# Mutating a nanobody against a NUDIX protein

The target is a NUDIX domain-containing protein from Chloroflexota.

Target sequence: MSTIKYCSSCATEMILKPFENINRFFCINCDRMEFIDPKVVTGVLFTIKSKVLLIQRNLEPQRGKWTFPAGFVDRGEKVEDAAIREVFEETGYIVELDKLIGVYSQKNDPIILIVYGGHVVGGEITDNSEVQSIQTFPIDKLPVLAFERDQKIIDEWMEQ

Starting nanobody, numbered sequentially rather than by an antibody scheme: QVQLQESGGGLVQAGGSLRLSCAASGNIREFLGMGWYRQAPGKEREFVAGIMSPGVTKYADSVKGRFTISRDNAKNTVYLQMNSLKPEDTAVYYCAVFQRDPLNPNKLNHYWGQGTQVTVSS

Computed backbone of the complex, before any changes:
Amino acid sequence: MSTIKYCSSCATEMILKPFENINRFFCINCDRMEFIDPKVVTGVLFTIKSKVLLIQRNLEPQRGKWTFPAGFVDRGEKVEDAAIREVFEETGYIVELDKLIGVYSQKNDPIILIVYGGHVVGGEITDNSEVQSIQTFPIDKLPVLAFERDQKIIDEWMEQ
Amino acid sequence: QVQLQESGGGLVQAGGSLRLSCAASGNIREFLGMGWYRQAPGKEREFVAGIMSPGVTKYADSVKGRFTISRDNAKNTVYLQMNSLKPEDTAVYYCAVFQRDPLNPNKLNHYWGQGTQVTVSS
Repeated sequence: MSTIKYCSSCATEMILKPFENINRFFCINCDRMEFIDPKVVTGVLFTIKSKVLLIQRNLEPQRGKWTFPAGFVDRGEKVEDAAIREVFEETGYIVELDKLIGVYSQKNDPIILIVYGGHVVGGEITDNSEVQSIQTFPIDKLPVLAFERDQKIIDEWMEQ
Repeated sequence: QVQLQESGGGLVQAGGSLRLSCAASGNIREFLGMGWYRQAPGKEREFVAGIMSPGVTKYADSVKGRFTISRDNAKNTVYLQMNSLKPEDTAVYYCAVFQRDPLNPNKLNHYWGQGTQVTVSS
């Protein structure tokens, strides 16, 4: 973690300044404070013929391990649209969302994860350079999952 | 209701090009995704190309590098530029669109066109 940061507008080295009980970076030259937003990730759990669809990651972190399709929500994008778009981008499937499974966050983790359950309404599997493989797995025979909380999220989806 | 009208099909020699258009009309809201499918005689309908907001595209392996999908949001129109056409591209080409249901934000309403014939002669 770096303690030195430069203003994105003018490149002046920023200082730490107290604001609402948190030290934040401040640019003396621009006379403004920089706020660091959390990162919003959204994903979709769905089945094909009663098997869970998972992707095998081709990028770090956790390259080679399996997770459900997910990605960042862009600024100005509706989270439901981002979830559907990420499934399309990573798998080629078009899904309709059935319900919100949950919102997942941890102390000191910049990620807020929003997971939906859904079902396929169109498209077909296509290649993606960010994904090594796309496969379906029986619920009781899941592969090595990429993230610690993936199993809990899948279990919660199954209990609905 | 949304209605779709495909156009731009026809007869073309192998190696030629066609540009299909699909114009949407009716109760149009923000389309989430638009795509092209095709069905050859005696075969099942197959995916050709899709585009989803804000501009993610996907192509079937058989058309990659030859076909390009695009959309004009102002005209509610999707296009399929088909280059280097082969006799095996002969099919009826169908446009499909998806838009969010106004009463249920998780539901997508799906609409299909009537199809336009593309025939590629050797």

Every structure and binding effect here is computed, not measured.

## 1. Position 108

How would L to G at position 108 change the binder's engagement with the target?

Result: It greatly weakens predicted engagement.

In the starting design, our first reference, the binder's CDR3 residue L108 rests against target I84 and hydrogen-bonds through its backbone to target E96. Glycine removes the hydrophobic side chain and frees the backbone, either of which could unsettle the loop. No reliable complex emerges.

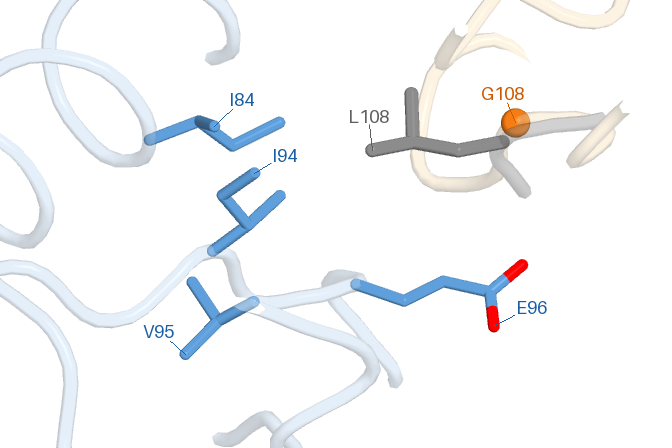
L to G at position 108 near target I84, I94 and E96, with the old side chain gray, the new orange and target residues blue. Throughout, dashed lines are the polar contacts of just the one model drawn; some don't hold up in repeat predictions, and the text doesn't count them.

## 2. Position 98

How would you characterise the binding outcome of F to D at position 98?

Result: Essentially unchanged predicted binding, so the reference stays.

The binder's F98, in CDR3, lies against target I94, which aspartate only grazes. Trading a ring for a charge sounds costly, but this ring apparently contributes little as it stands.

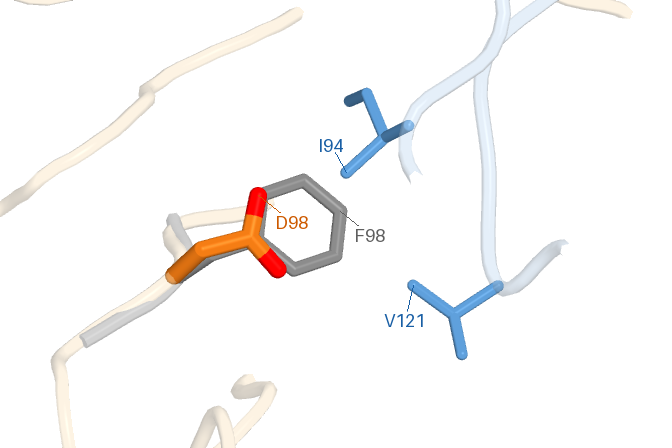
F to D at position 98, with target I94 and V121.

## 3. Positions 56 and 58

A quick check on V to I at position 56 with K to G at position 58: gain, loss, or wash?

Result: A predicted loss.

Both CDR2 residues contact F88 and E89 on a target helix. The binder's K58 also reaches target T126 and hydrogen-bonds to the target backbone at E89 and D127. The mutant cannot be placed with confidence. Losing lysine's network is a plausible cause, though this design does not separate the mutations.

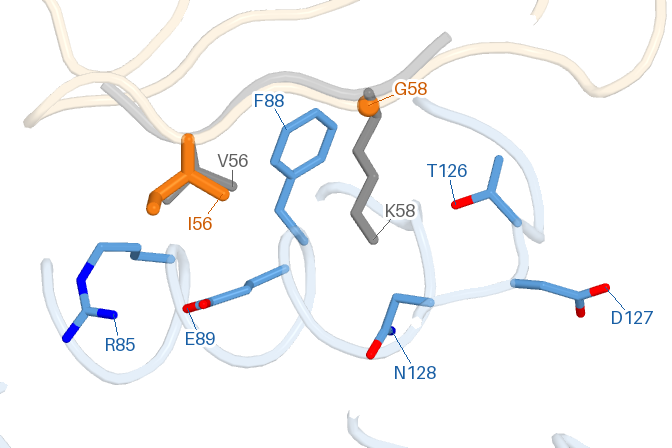
V to I at position 56 and K to G at position 58, with target F88, E89, T126 and D127.

## 4. Position 54

Can you tell me whether binding gets worse or better with P to Y at position 54?

Result: Much worse, the prediction says.

The binder's P54 only brushes target R85, and the mutant has no dependable pose, so contacts explain little. Perhaps proline's constrained backbone holds CDR2 in shape.

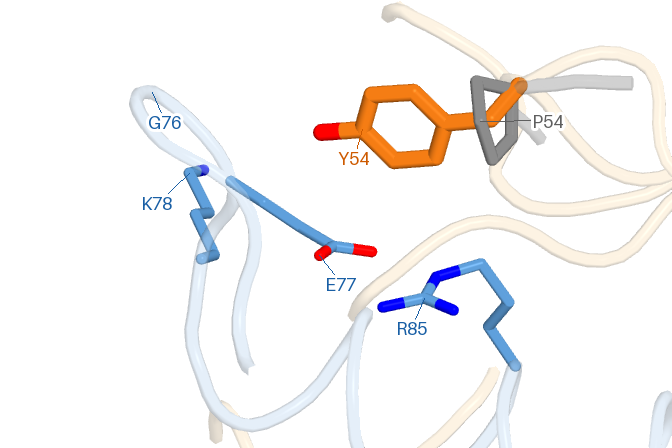
P to Y at position 54, with target E77, K78 and R85.

## 5. Position 108

Would a design with L to I at position 108 bind better or worse than the reference?

Result: Far worse than the reference, as modelled.

Isoleucine is as large and about as hydrophobic as leucine, but branches closer to the backbone. No convincing complex forms, suggesting that the fit beside target I84 depends on shape as well as greasiness.

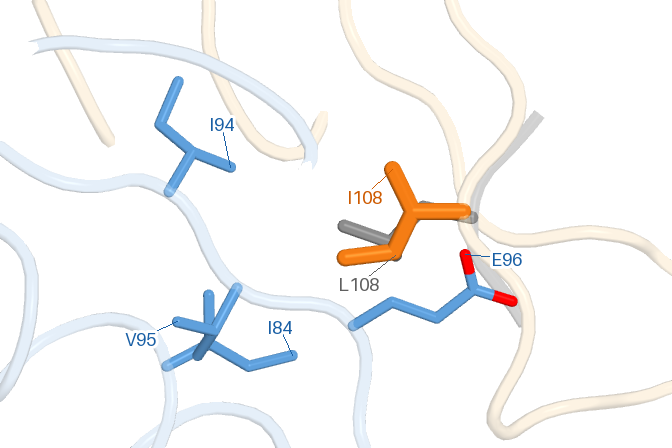
L to I at position 108, with target I84, I94 and E96.

## 6. Position 50

How would G to E at position 50 change engagement?

Result: It weakens computed engagement.

The binder's G50, in CDR2, just reaches target F88. Glutamate would bring bulk and a water-seeking charge to this nonpolar surface, a likely mismatch, although the mutant's placement is uncertain.

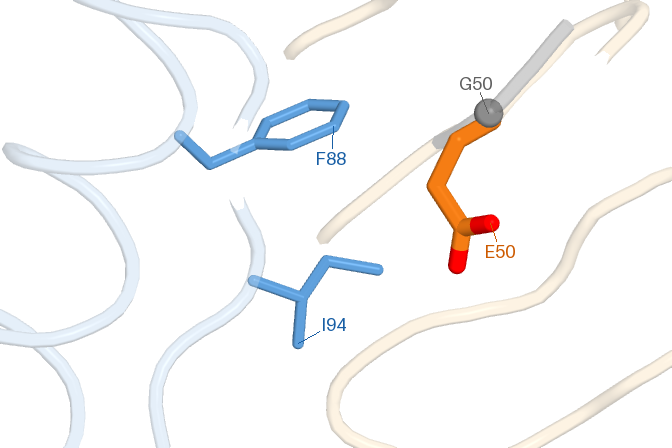
G to E at position 50, with target F88 and I94.

## 7. Position 98

What binding outcome do you expect from F to Y at position 98?

Result: Greatly improved predicted binding. This becomes the reference.

Tyrosine keeps the ring's contact with target I94, while the binder's L108 settles against target E96. The added hydroxyl shows no hydrogen bond to the target, so the contacts leave the size of the gain unexplained.

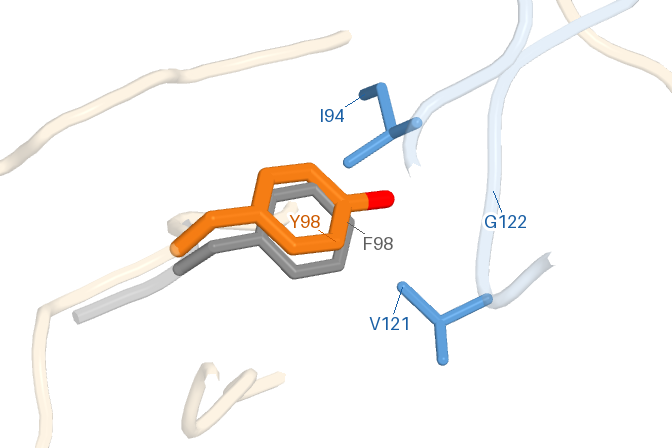
F to Y at position 98, with target I94, V121 and G122.

## 8. Positions 58 and 107

Take K to D at position 58 with K to R at position 107: gain, loss, or wash?

Result: A large predicted loss.

The binder's K107 hardly meets target E96, and arginine preserves its charge. Suspicion therefore falls on position 58, where a short acid replaces a long hydrogen-bond donor near the target's acidic E89 and D127. With paired mutations and no trustworthy pose, that remains an inference.

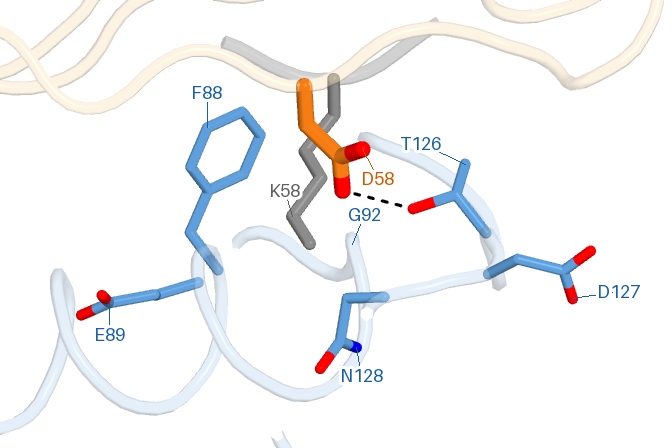
K to D at position 58, with target F88, E89, T126 and D127.

## 9. Positions 106 and 108

Does binding get worse or better with N to G at position 106 plus L to F at position 108?

Result: Most likely neither, by prediction. The reference stands.

The binder's G106 loses asparagine's packing against target L97 but keeps their backbone-to-backbone hydrogen bond. Its F108 retains target I84 and E96 and adds V121, while its K107 gains a salt bridge to target D98. Losses elsewhere, including the bond from binder K58 to target D127, may offset these additions.

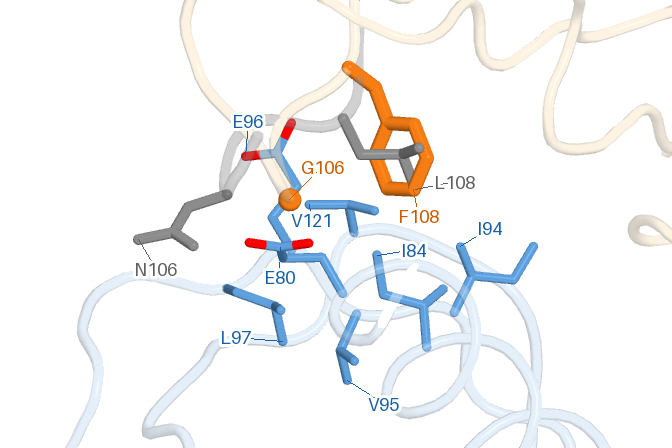
N to G at position 106 and L to F at position 108, with target I84, E96, L97 and V121.

## 10. Position 108

Would L to D at position 108 make a better or worse binder than the reference?

Result: A far worse one, as computed.

Leucine leans on target I84 and E96, whereas aspartate yields no credible complex. A carboxylate probably suits neither the hydrophobic neighbour nor the acidic one.

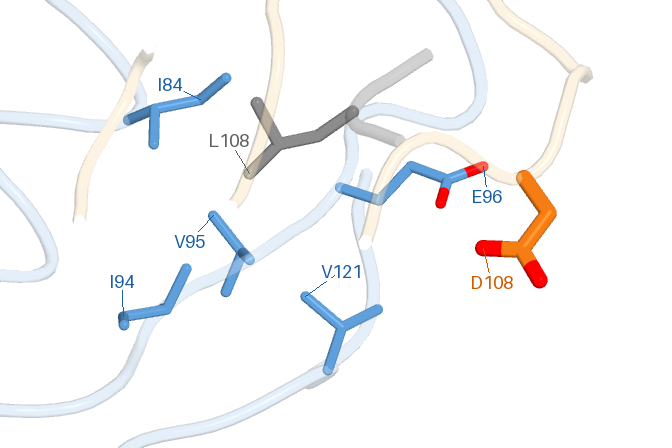
L to D at position 108, laid onto the earlier design's pose, with target I84, I94 and E96.

## 11. Position 33

What does G to I at position 33 do to engagement?

Result: It strengthens predicted engagement, and I33 joins Y98 in the reference.

This CDR1 glycine has no steady target contact, but isoleucine reaches target I94. The binder's K58 gains target G92 and its Y98 gains target V121, although its M52 lets go of target I84 and I94. The new side chain plausibly fills spare room over a hydrophobic patch.

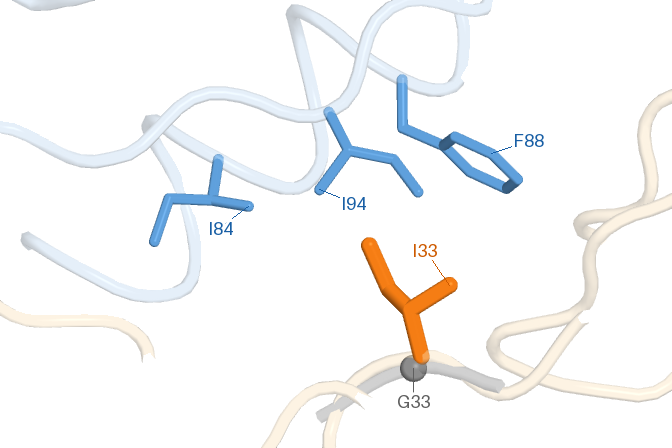
G to I at position 33, with target I84, F88 and I94.

## 12. Position 106

How would you describe binding after N to H at position 106?

Result: About unchanged in the prediction, so the mutation is not kept.

Histidine preserves the backbone bond and packing with target L97 and extends to target K99 and Y116. Notice that broader contact need not bring a benefit.

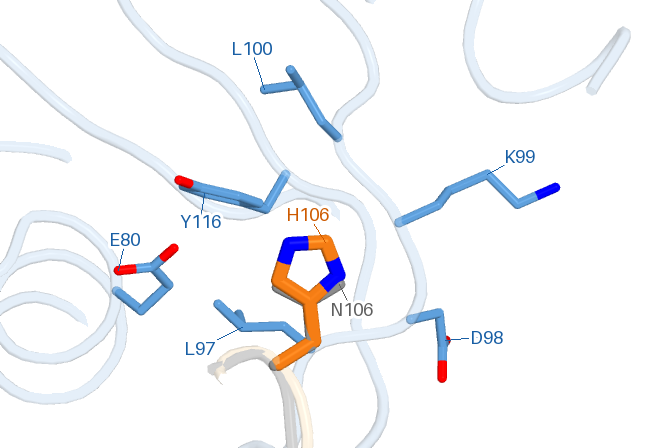
N to H at position 106, with target L97, K99 and Y116.

## 13. Positions 50 and 105

Now G to Y at position 50 with P to I at position 105: gain, loss, or wash?

Result: A large computed loss.

The binder's Y50 reaches well beyond glycine, meeting target F88, I94 and G123, while its I105 largely gives up proline's contact with target E80. Binder L32, F47 and Y98 lose target D81, G123 and V121, respectively. The ring may displace its neighbours, or CDR3 may miss its proline; we cannot tell which.

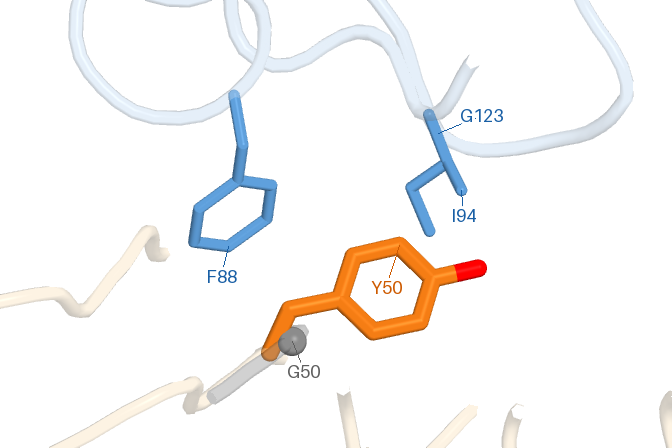
G to Y at position 50, with target F88, I94 and G123.

## 14. Position 108

Can you say whether binding gets worse or better with L to P at position 108?

Result: Worse, according to the prediction.

Proline abandons target I84 and E96, and the backbone bond between binder N106 and target L97 disappears. Binder N109 and H110 find new hydrogen bonds to target E96 and V121, suggesting that proline pushes CDR3 into a different, less favorable arrangement.

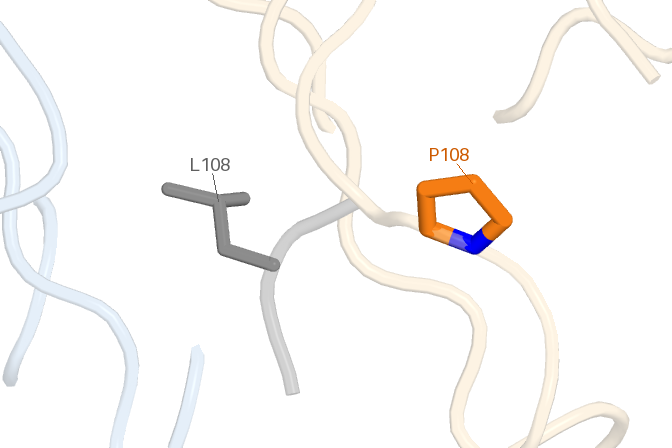
L to P at position 108, with the old binder laid onto the new pose and no target residue near enough to draw.

## 15. Positions 56 and 106

Would V to I at position 56 with N to L at position 106 bind better or worse than the reference?

Result: Better than the reference, as modelled. Both mutations carry forward.

The binder's I56 keeps target F88 and E89 and adds R85. Its L106 holds the backbone bond to target L97 and adds target K99 and Y116. Histidine reaches those same residues without benefit, so the gain may reflect leucine's nonpolar character, the extra reach of I56, or both.

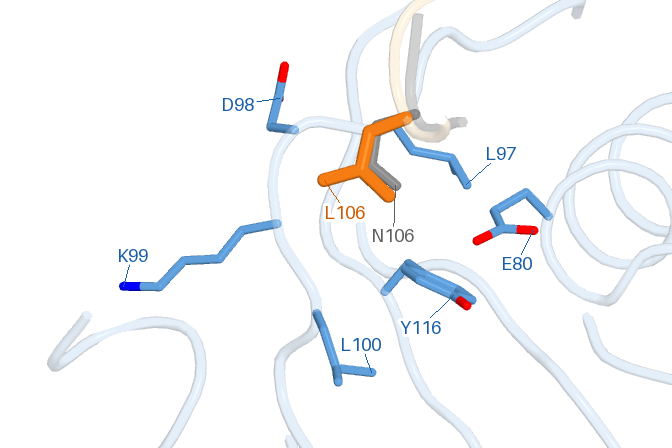
N to L at position 106, with target L97, K99 and Y116.

## 16. Positions 32 and 56

How would L to Y at position 32 with I to N at position 56 change engagement?

Result: It leaves predicted engagement about the same, and neither is kept.

The binder's Y32 loses leucine's hold on target D81 and I84, and its N56 retains only target E89. However, binder F31 now meets target D81, I84 and R85, so a neighbour may be compensating.

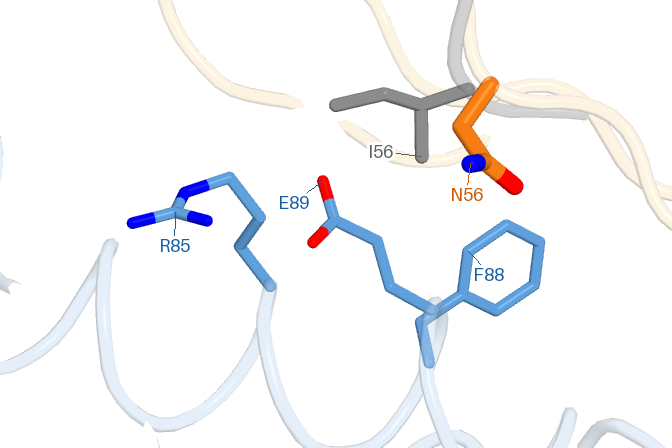
I to N at position 56, with target R85, F88 and E89.

## 17. Positions 100 and 105

How would you characterise binding with R to T at position 100 and P to G at position 105?

Result: Roughly unchanged computed binding. The reference stays.

The binder's T100 replaces arginine's salt bridge to target D81 with hydrogen bonds to target K78 and D81, possibly a fair exchange. Its G105 only skims target E80, where proline makes firmer contact.

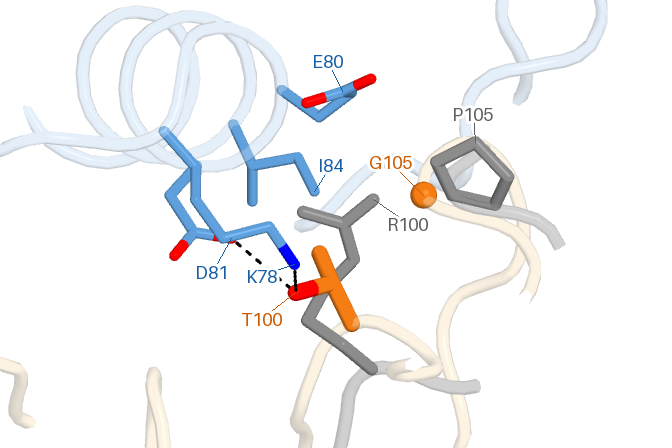
R to T at position 100 and P to G at position 105, with target K78, E80 and D81.

## What does this target want from a binder?

The best is design 15, predicted to bind far better than the start. It carries G to I at position 33, V to I at position 56, F to Y at position 98 and N to L at position 106.

Final sequence: QVQLQESGGGLVQAGGSLRLSCAASGNIREFLIMGWYRQAPGKEREFVAGIMSPGITKYADSVKGRFTISRDNAKNTVYLQMNSLKPEDTAVYYCAVYQRDPLNPLKLNHYWGQGTQVTVSS

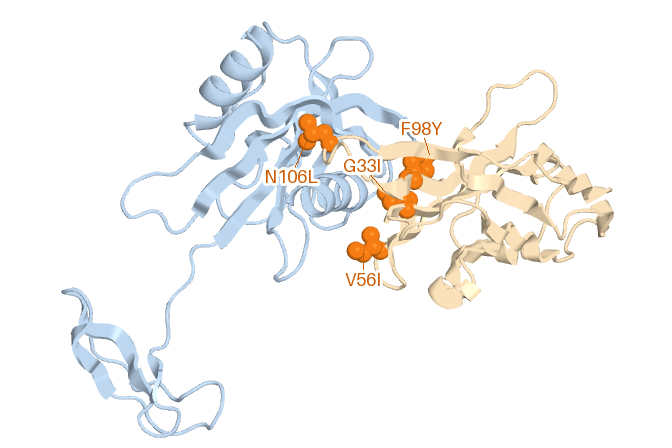
The final complex, with the target pale blue, the binder pale orange and side chains that differ from the start as orange spheres.

The predictions favor covering the target's hydrophobic I84, F88, I94 and V121, using isoleucine at binder position 33, tyrosine at 98 and leucine at 108, where phenylalanine is tolerated in one pairing. They also favor binder I56 and L106 together. The backbone bond from position 106 to target L97 survives every side chain tried there. Lysine appears suited to binder position 58, donating a hydrogen bond amid target acids, while position 100 seems to accept either a salt bridge or neutral hydrogen bonding.

They argue against glycine, isoleucine, aspartate or proline at binder position 108, and against tyrosine in place of P54. With less certainty, since paired mutations supply much of the evidence, they also discourage removing the binder's K58 or adding bulk at its G50.